# A nanobody against a helical face of a Streptomyces aminotransferase-fold enzyme

The target is a pyridoxal phosphate-dependent enzyme of the aminotransferase class III fold from Streptomyces, and the sequence shown may be a single domain of it. The site is a largely helical surface where small side chains lie among charged ones.

Target sequence: ALRAGLREITKDSPYVAEVRGAGLYVGVEIVIDRDTLEPHRALAEDVINDMRDRRILINGTGRSANILKIRPPLAFDSADVTRFLETFAEVAKNRL

Starting nanobody: QVQLQESGGGLEQPGGSLRLSCATSGVISSFRILGWYRQAPGKQRELVATFVRRTIKIYADFVEGRFTISRDNAKNTVYLQMNGLRPEDTAVYYCHAMRGRAYELGAEDYWGQGTQVTVSS

The predicted pose of the binder on its target:
């Protein structure tokens, strides 16, 4: 549900190249342009900071720190997934 | 206090259809999150389909296009149309709602009592 929700929230954004699962986390790749895939570190940092302001910690990863790394904690129940997605959708509307 | 009442569950054959309804005691347009979860015996409760930010529809991967979430604001009711039912869809289905932003103080989750869906093998 987490990956599918993130994909739905970002599907029309010109700044999101990919949403993929990677073992223990989901990654959301933030780019300047979906055609060139040039990393957009500053926008990724803005998303991370806005999520932190709403009490959710996510990390930047990748060589250019432009990939949002979203790791559900061990105690993360399914209602927490929906609460995460609601909050992420608000930030995405403002930034992405 | 918001009350949620599910209905429309029952016994069905594989490939069949059911429509679940959840009547809410509050104004449905005030819920930022409104949707459906399910729990099979011995398993954890899992998301099936939900609205977030009132309008964005999120489906679990296992839905595979078979289920559709919708709502009727005038009737304060959210629906789950379930088509192509499979035995693994057998579970208790719960309505879930949240008013307010998830990160704000005072946000509360509301859950119904559940409706049983059984799909024969």
């Amino acid at each position: 549900a987490l990956r599918a929700g993130l994909r739905e929230i970002t599907k029309d954004s010109p700044y999101v190249a990919e949403v993929r699962g990677a073992g223990l986390y989901v990654g959301v790749e933030i780019v300047i342009d979906r055609d060139t895939l040039e990393p957009h570190r500053a926008l990724a940092e803005d998303v991370i900071n806005d999520m932190r302001d709403r009490r959710i910690l996510i990390n930047g990863t990748g060589r250019s720190a432009n990939i949002l790394k979203i790791r559900p904690p061990l105690a993360f129940d399914s209602a927490d997934v929906t609460r995460f997605l609601e909050t992420f959708a608000e930030v995405a509307k403002n930034r992405l | 206090q918001v009350q949620l009442q599910e209905s429309g569950g029952g016994l069905e054959q594989p490939g069949g259809s059911l429509r679940l309804s959840c009547a809410t005691s509050g104004v449905i347009s005030s819920f930022r999150i409104l949707g459906w979860y399910r729990q099979a015996p011995g398993k954890q409760r899992e998301l099936v389909a939900t609205f977030v930010r009132r309008t964005i529809k999120i489906y679990a991967d296992f839905v595979e296009g078979r289920f559709t979430i919708s709502r009727d604001n005038a009737k304060n009711t959210v629906y789950l149309q379930m088509n192509g039912l499979r035995p693994e869809d057998t579970a208790v289905y719960y309505c879930h709602a949240m008013r307010g932003r998830a990160y704000e103080l005072g946000a509360e989750d509301y859950w119904g009592q559940g409706t049983q869906v059984t799909v024969s093998s």

Most of the site follows the target's helix from Ser78 to Lys93, which displays Thr82, Arg83, Glu86 and Glu90. The target's N-terminal residues, Arg54 and Arg55 complete it. All structures and effects described here come from computational prediction, and no binding has been measured.

Each candidate adds mutations to the working design, the best nanobody so far, and is judged against it.

## CDR1, CDR2 and their neighbours

The first candidate, R32Q/Y59F, leaves the modelled interface essentially unchanged. In CDR1, Arg32 forms salt bridges with the target's Glu86 and Glu90, whereas glutamine only rests against Glu86. Binder position 59 grazes the target's N-terminus with either ring. The binder's Arg53 gains a salt bridge to Glu86, which may make up for those lost. The starting nanobody remains the working design.

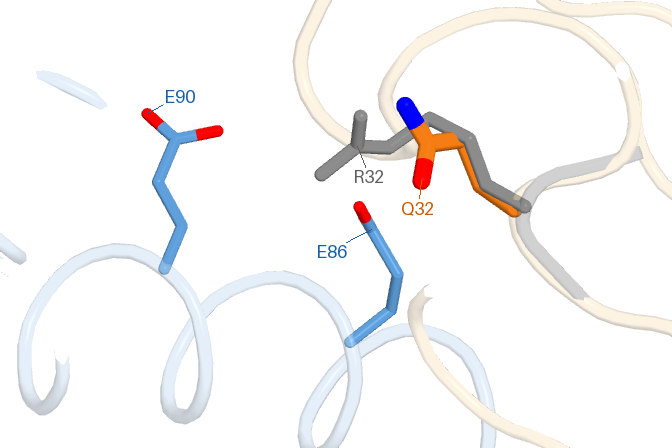
R32Q beside Glu86 and Glu90, with the old side chain gray, the new one orange and target residues blue. Each close-up shows one of several predicted models, with close polar atoms joined by dashes; the text counts only contacts that most of the models share.

With I58F/A102K, the modelled interface deteriorates sharply. The binder's Ile58 lies against the target's Gly5 and Leu85, and its Ala102 against target Arg83. The candidate cannot be placed reliably, so its contacts are unknown, but either larger side chain may crowd a close fit.

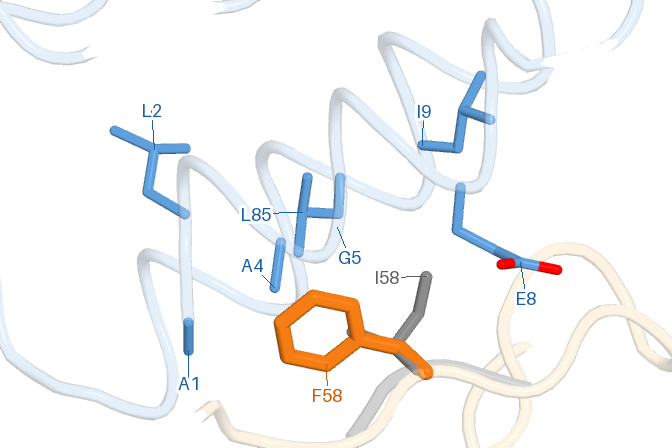
I58F laid onto the earlier pose, near target Gly5, Glu8, Ile9 and Leu85.

I33T/T50Y also brings a large deterioration. The binder's Ile33 covers the target's Thr82 and Glu86, while its Thr50 just reaches Thr82. No dependable arrangement emerges for the candidate. Threonine offers less nonpolar surface than isoleucine, and tyrosine may need more room than position 50 affords.

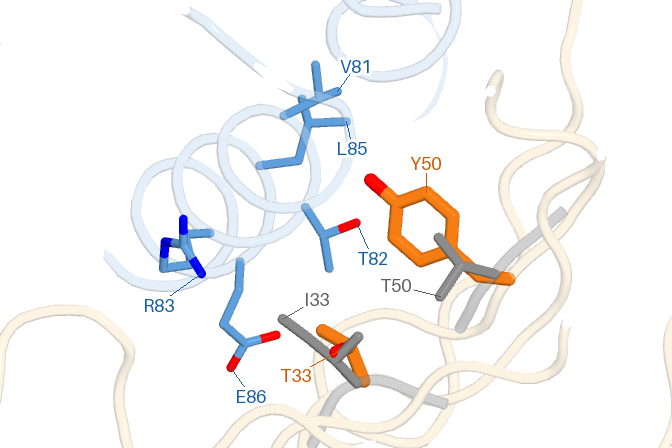
I33T and T50Y around target Thr82, Arg83, Leu85 and Glu86.

## CDR3 and the surface around target Arg83 and Glu90

The candidate M98L/G106S improves the modelled interface and becomes the working design. The binder's Met98 presses on target Arg83, which leucine touches only lightly, and position 106 has no lasting contact before or after. Elsewhere, binder Ala102 gains contact with target Glu86, and binder Leu47 trades contact with target Ala1 for a backbone hydrogen bond to Ser78. A salt bridge from binder Asp61 to target Arg3 disappears. The gain may reflect a resettling of the nanobody, and it cannot be assigned to either mutation.

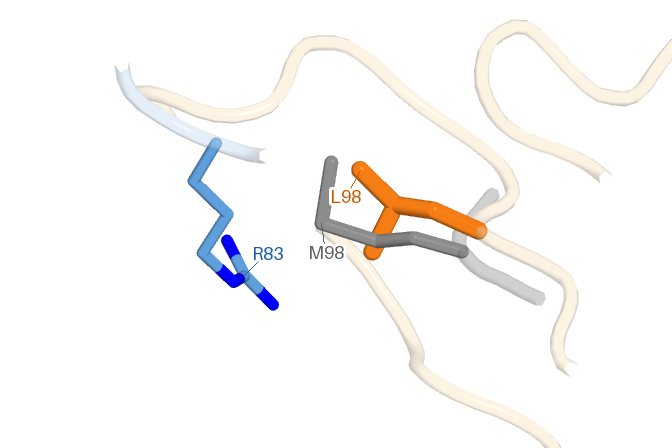
M98L next to target Arg83.

Under R101P/Y103R, the modelled interface deteriorates. The binder's Arg101 pairs with target Glu90, and its Tyr103 lies against target Arg54, Thr87 and Glu90, hydrogen bonding to the last. Proline gives up the salt bridge and merely brushes Glu86. The new Arg103 supplies its own bridge to Glu90, but loses Thr87 and brings a positive charge close to Arg54, which probably offsets the benefit.

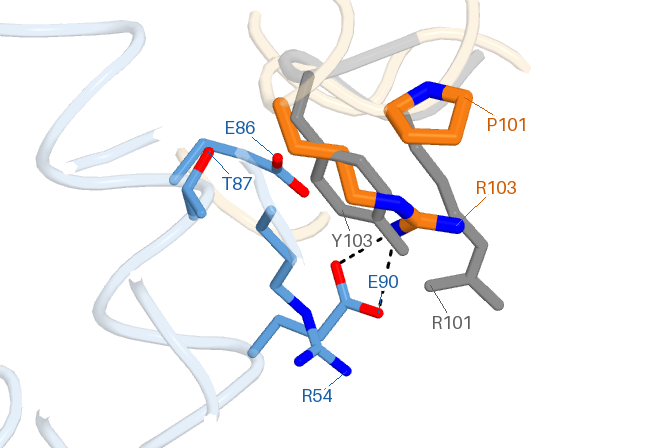
Y103R and R101P among target Arg54, Glu86, Thr87 and Glu90.

At the same positions, R101H/Y103L causes a severe deterioration. Histidine holds target Glu90 by a hydrogen bond in place of a salt bridge, and leucine retains only the contact with target Arg54. Glu90 thus loses both a charged partner and the tyrosine hydroxyl, a plausible reason for the cost.

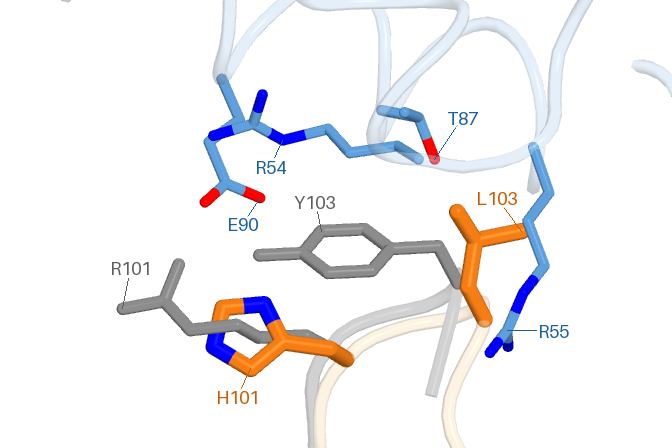
Y103L and R101H with target Arg54, Arg55, Thr87 and Glu90.

The modelled interface deteriorates greatly with L98T/Y103L, and the candidate's placement is uncertain. Leucine at binder position 103 cannot reproduce the tyrosine's hydrogen bond to target Glu90. Threonine puts a shorter, more polar group near target Arg83 and may add to the loss.

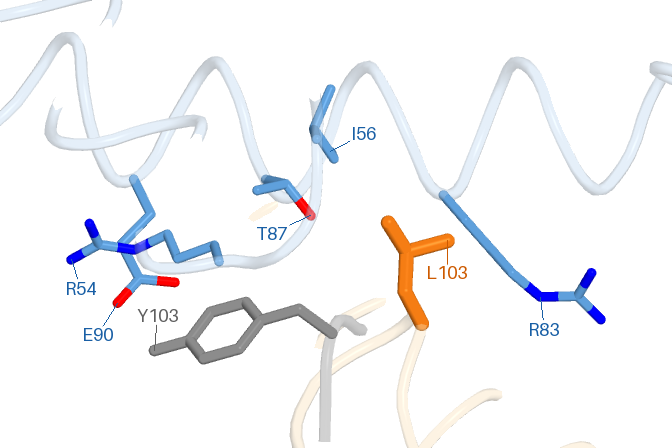
Y103L near target Arg54, Ile56, Arg83, Thr87 and Glu90.

T50Q/L98E produces a steep deterioration as well. The original binder residues only skim the target's Thr82 and Arg83, respectively. A glutamate might be expected to pair with Arg83, but no trustworthy complex is predicted. Partly burying a charge may cost more than such a pair returns, or the longer glutamine may fit poorly.

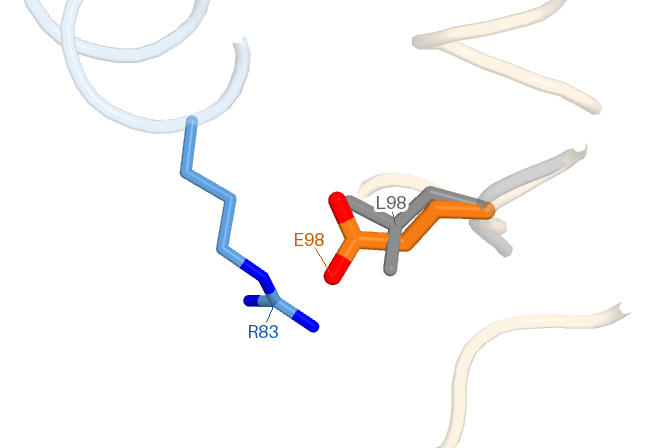
L98E laid onto the earlier pose, beside target Arg83.

When the mutations are V52K/L98E, the modelled interface again deteriorates heavily. The binder's Val52 sits against target Glu86, so each mutation offers an opposite charge to a nearby target residue. Even so, the candidate finds no definite position. The shared Glu98 is a suspect, although it is never tested alone.

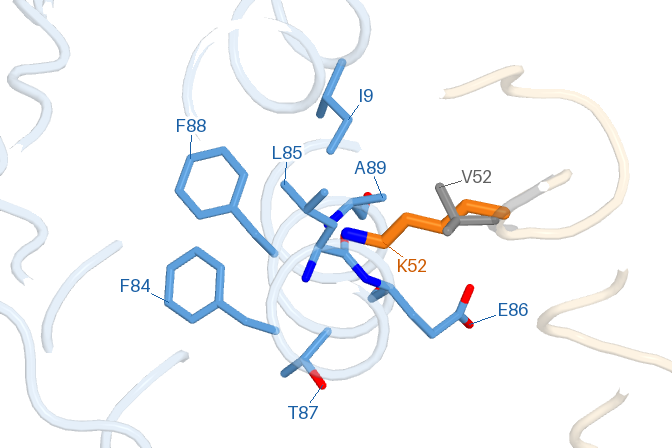
V52K laid onto the earlier pose, near target Leu85, Glu86 and Ala89.

A large deterioration follows L98P/R101L, with no reliable contacts to inspect. Leucine cannot replace the salt bridge from binder Arg101 to target Glu90. Proline removes a backbone hydrogen bond donor at the base of CDR3 and could distort the loop.

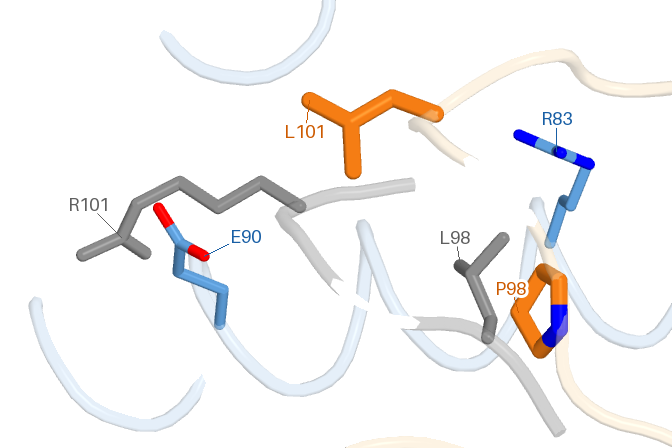
R101L and L98P laid onto the earlier pose, with target Arg83 and Glu90.

For T50N/A107W, the modelled interface deteriorates markedly. The binder's Thr50 and Ala107 make only glancing contact with target Thr82 and Arg83, and the candidate's arrangement is unresolved. The contacts explain little here, though a light touch need not mean there is room for tryptophan.

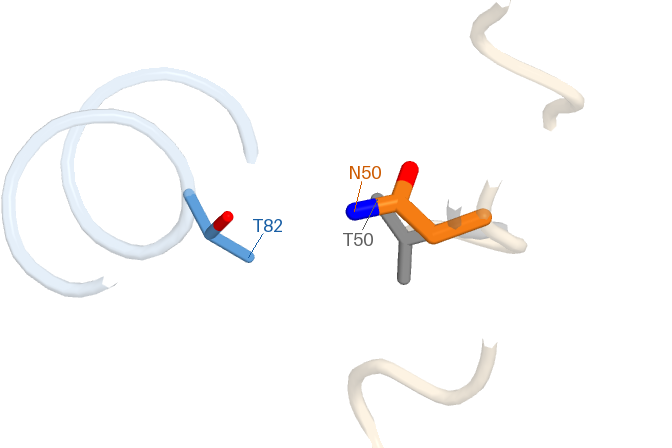
T50N beside target Thr82.

L98A/Y103L makes the modelled interface deteriorate severely. Alanine no longer reaches target Arg83. Leucine loses the tyrosine's contacts with target Arg54, Thr87 and Glu90 and only grazes Arg55 and Ile56, while binder Ala102 leaves target Glu86. Every candidate carrying Y103L fares badly, which suggests that the ring and its hydroxyl help to seat CDR3.

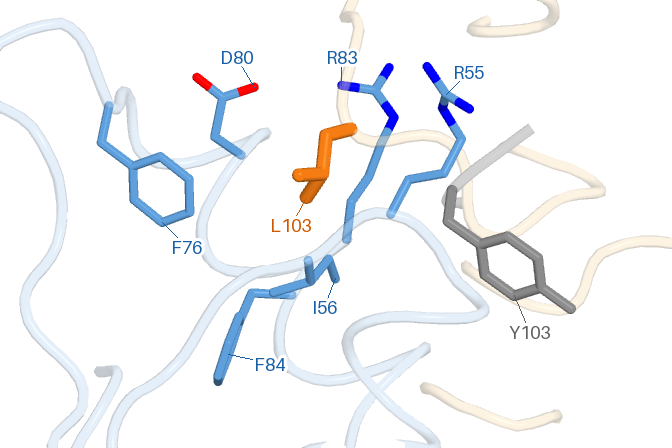
Y103L with the old binder laid onto the new pose, near target Arg55, Ile56 and Arg83.

## Along the helix from target Lys93 to Thr82

With R53L/R99K, the modelled interface improves, and both mutations join the working design. The binder's Arg53 lies across target Ala89, Glu90 and Lys93, with its positive charge close to that of the lysine. Leucine keeps those contacts and the backbone hydrogen bond to target Glu86, without the charge. Relief of repulsion is the likely explanation. Binder position 99 has no persistent target contact with either residue, but an indirect contribution remains possible.

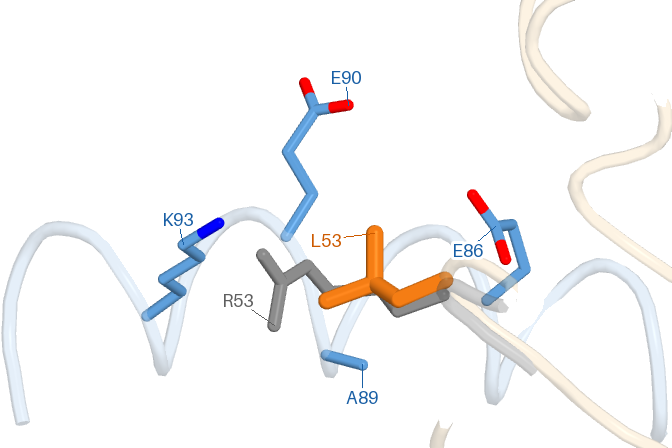
R53L against target Glu86, Ala89, Glu90 and Lys93.

The candidate Y59W/Y103K shows a major deterioration and cannot be positioned with confidence. Lysine could in principle pair with target Glu90, but it lacks the tyrosine's flat surface and would carry a positive charge toward target Arg54. The tryptophan, at a binder position that scarcely reaches target Ala4, may also contribute.

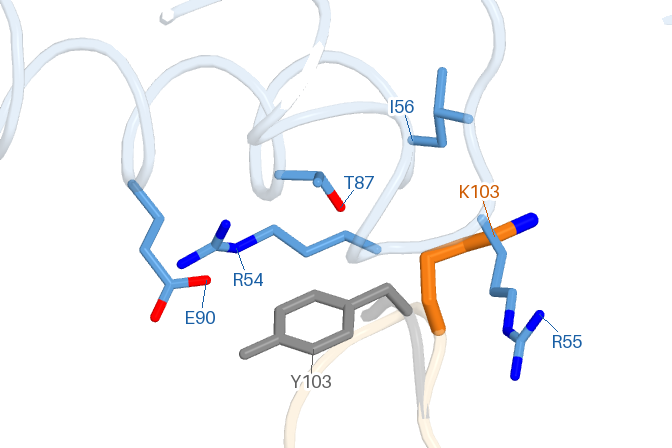
Y103K among target Arg54, Arg55, Ile56, Thr87 and Glu90.

F31L/D109A improves the modelled interface and is carried into the working design. Alanine removes the salt bridge between binder Asp109 and target Arg83, and binder position 31 makes no regular contact in either form. Meanwhile, the binder's Ile33 gains contact with Arg83. Releasing the arginine may let it settle against nonpolar surface, though F31L could instead act by reshaping CDR1.

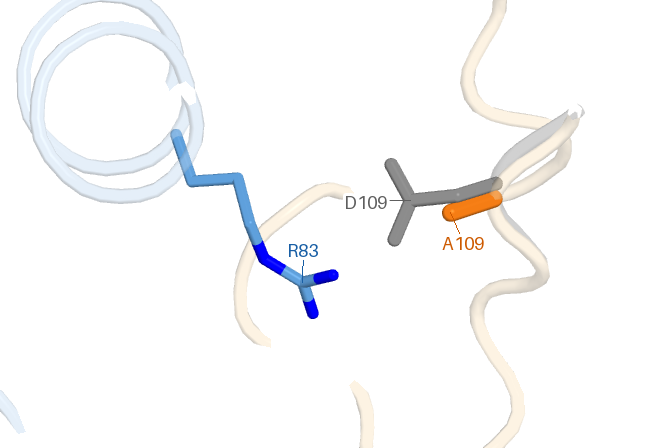
D109A beside target Arg83.

The modelled interface deteriorates sharply on introducing I33A/L53F. The binder's Ile33 spans target Thr82, Arg83 and Glu86, whereas alanine hardly reaches Thr82. Phenylalanine keeps the leucine's contacts with target Ala89, Glu90 and Lys93, but the backbone hydrogen bond to Glu86 is lost. Contacts also shift in the framework, suggesting that a gap at the centre, extra bulk at the edge, or both, reseat the nanobody.

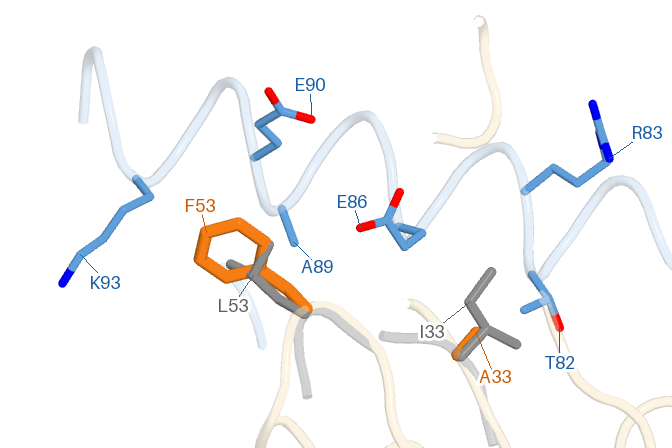
L53F and I33A along target Thr82, Arg83, Glu86, Ala89, Glu90 and Lys93.

A102K/E104Q leads to a large deterioration. In the working design, Ala102 nestles against target Arg83 and Glu86 and makes a backbone hydrogen bond to Arg83. Lysine keeps none of this, and the neighbouring binder Arg101 loses its bridge to target Glu90. Binder position 104 stays marginal, moving from target Arg55 and Arg83 to Thr87. The simplest inference is that lysine does not fit where alanine sits.

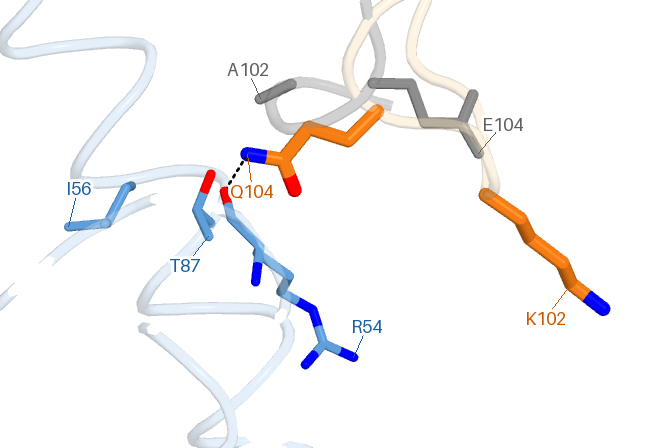
A102K and E104Q with the old binder laid onto the new pose, near target Arg54, Ile56 and Thr87.

With T55D/A109D, the modelled interface deteriorates. The restored binder Asp109 recovers its salt bridge to target Arg83, while binder Ile33 loses its contact there and binder Leu47 loses its hydrogen bond to target Ser78. Binder position 55 has no stable contact either way. This supports the idea that Arg83 is better served by nonpolar contact than by this ion pair, although the added charge at position 55 may matter too.

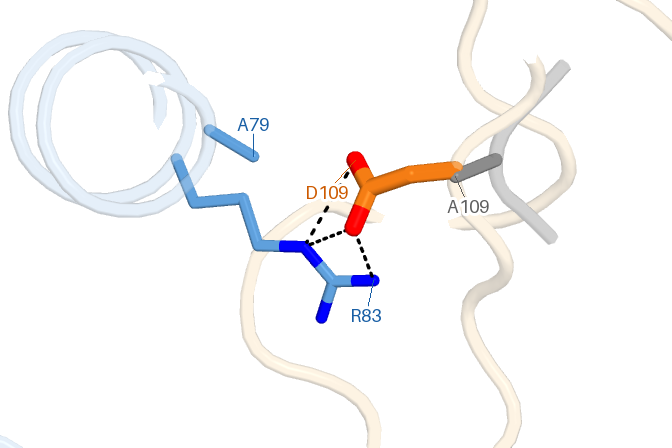
A109D near target Ala79 and Arg83.

R101F/A102S results in a severe deterioration, leaving the geometry of the complex in doubt. Phenylalanine cannot form the arginine's salt bridge with target Glu90, and serine adds a hydroxyl where alanine fits closely against target Arg83 and Glu86. Either change could unseat the loop.

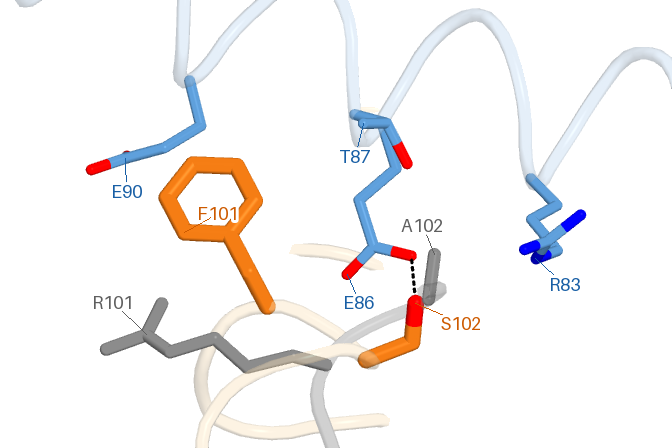
A102S and R101F with target Arg83, Glu86, Thr87 and Glu90.

## The interface as a whole

The best design carries F31L/R53L/M98L/R99K/G106S/D109A. Its modelled interface improves greatly on that of the starting nanobody and is predicted with confidence.

Final nanobody: QVQLQESGGGLEQPGGSLRLSCATSGVISSLRILGWYRQAPGKQRELVATFVLRTIKIYADFVEGRFTISRDNAKNTVYLQMNGLRPEDTAVYYCHALKGRAYELSAEAYWGQGTQVTVSS

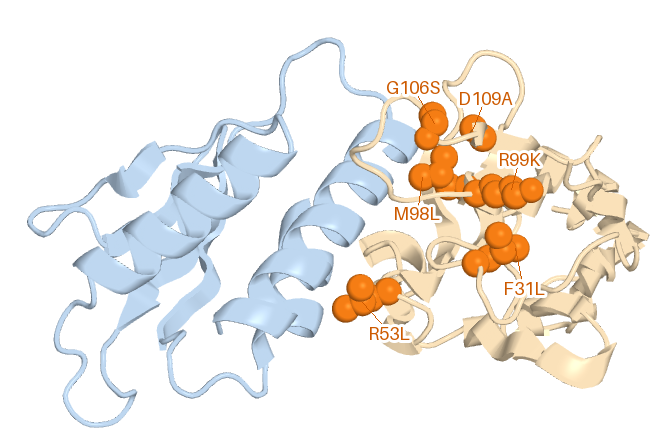
The whole final complex, with the target pale blue, the binder pale orange and side chains that differ from the start as orange spheres.

Because the mutations come in pairs, preferences at single positions are inferences. The predictions favor a binder that covers the target helix with aliphatic side chains: Ile33 over target Thr82, Arg83 and Glu86, Val52 on Glu86, an uncharged Leu53 beside Lys93, and Leu98 and a small Ala102 against Arg83. They also favor specific polar partners for target Glu90, namely the charge of binder Arg101 and the hydroxyl of binder Tyr103, whose ring also meets target Arg54 and Thr87. The binder's Arg32 adds salt bridges but appears replaceable. Its Tyr37, Leu47 and Trp111 hold the start of the target helix, and its Ile58 meets the target's N-terminal helix.

The predictions disfavor shrinking binder Ile33, enlarging Thr50 or Ala102, replacing Arg101 or Tyr103, and putting a polar residue, alanine or proline at position 98. They also weigh against adding a charge merely because an opposite one is nearby: around target Arg83, close nonpolar contact is favored over an acid at binder position 98 or 109.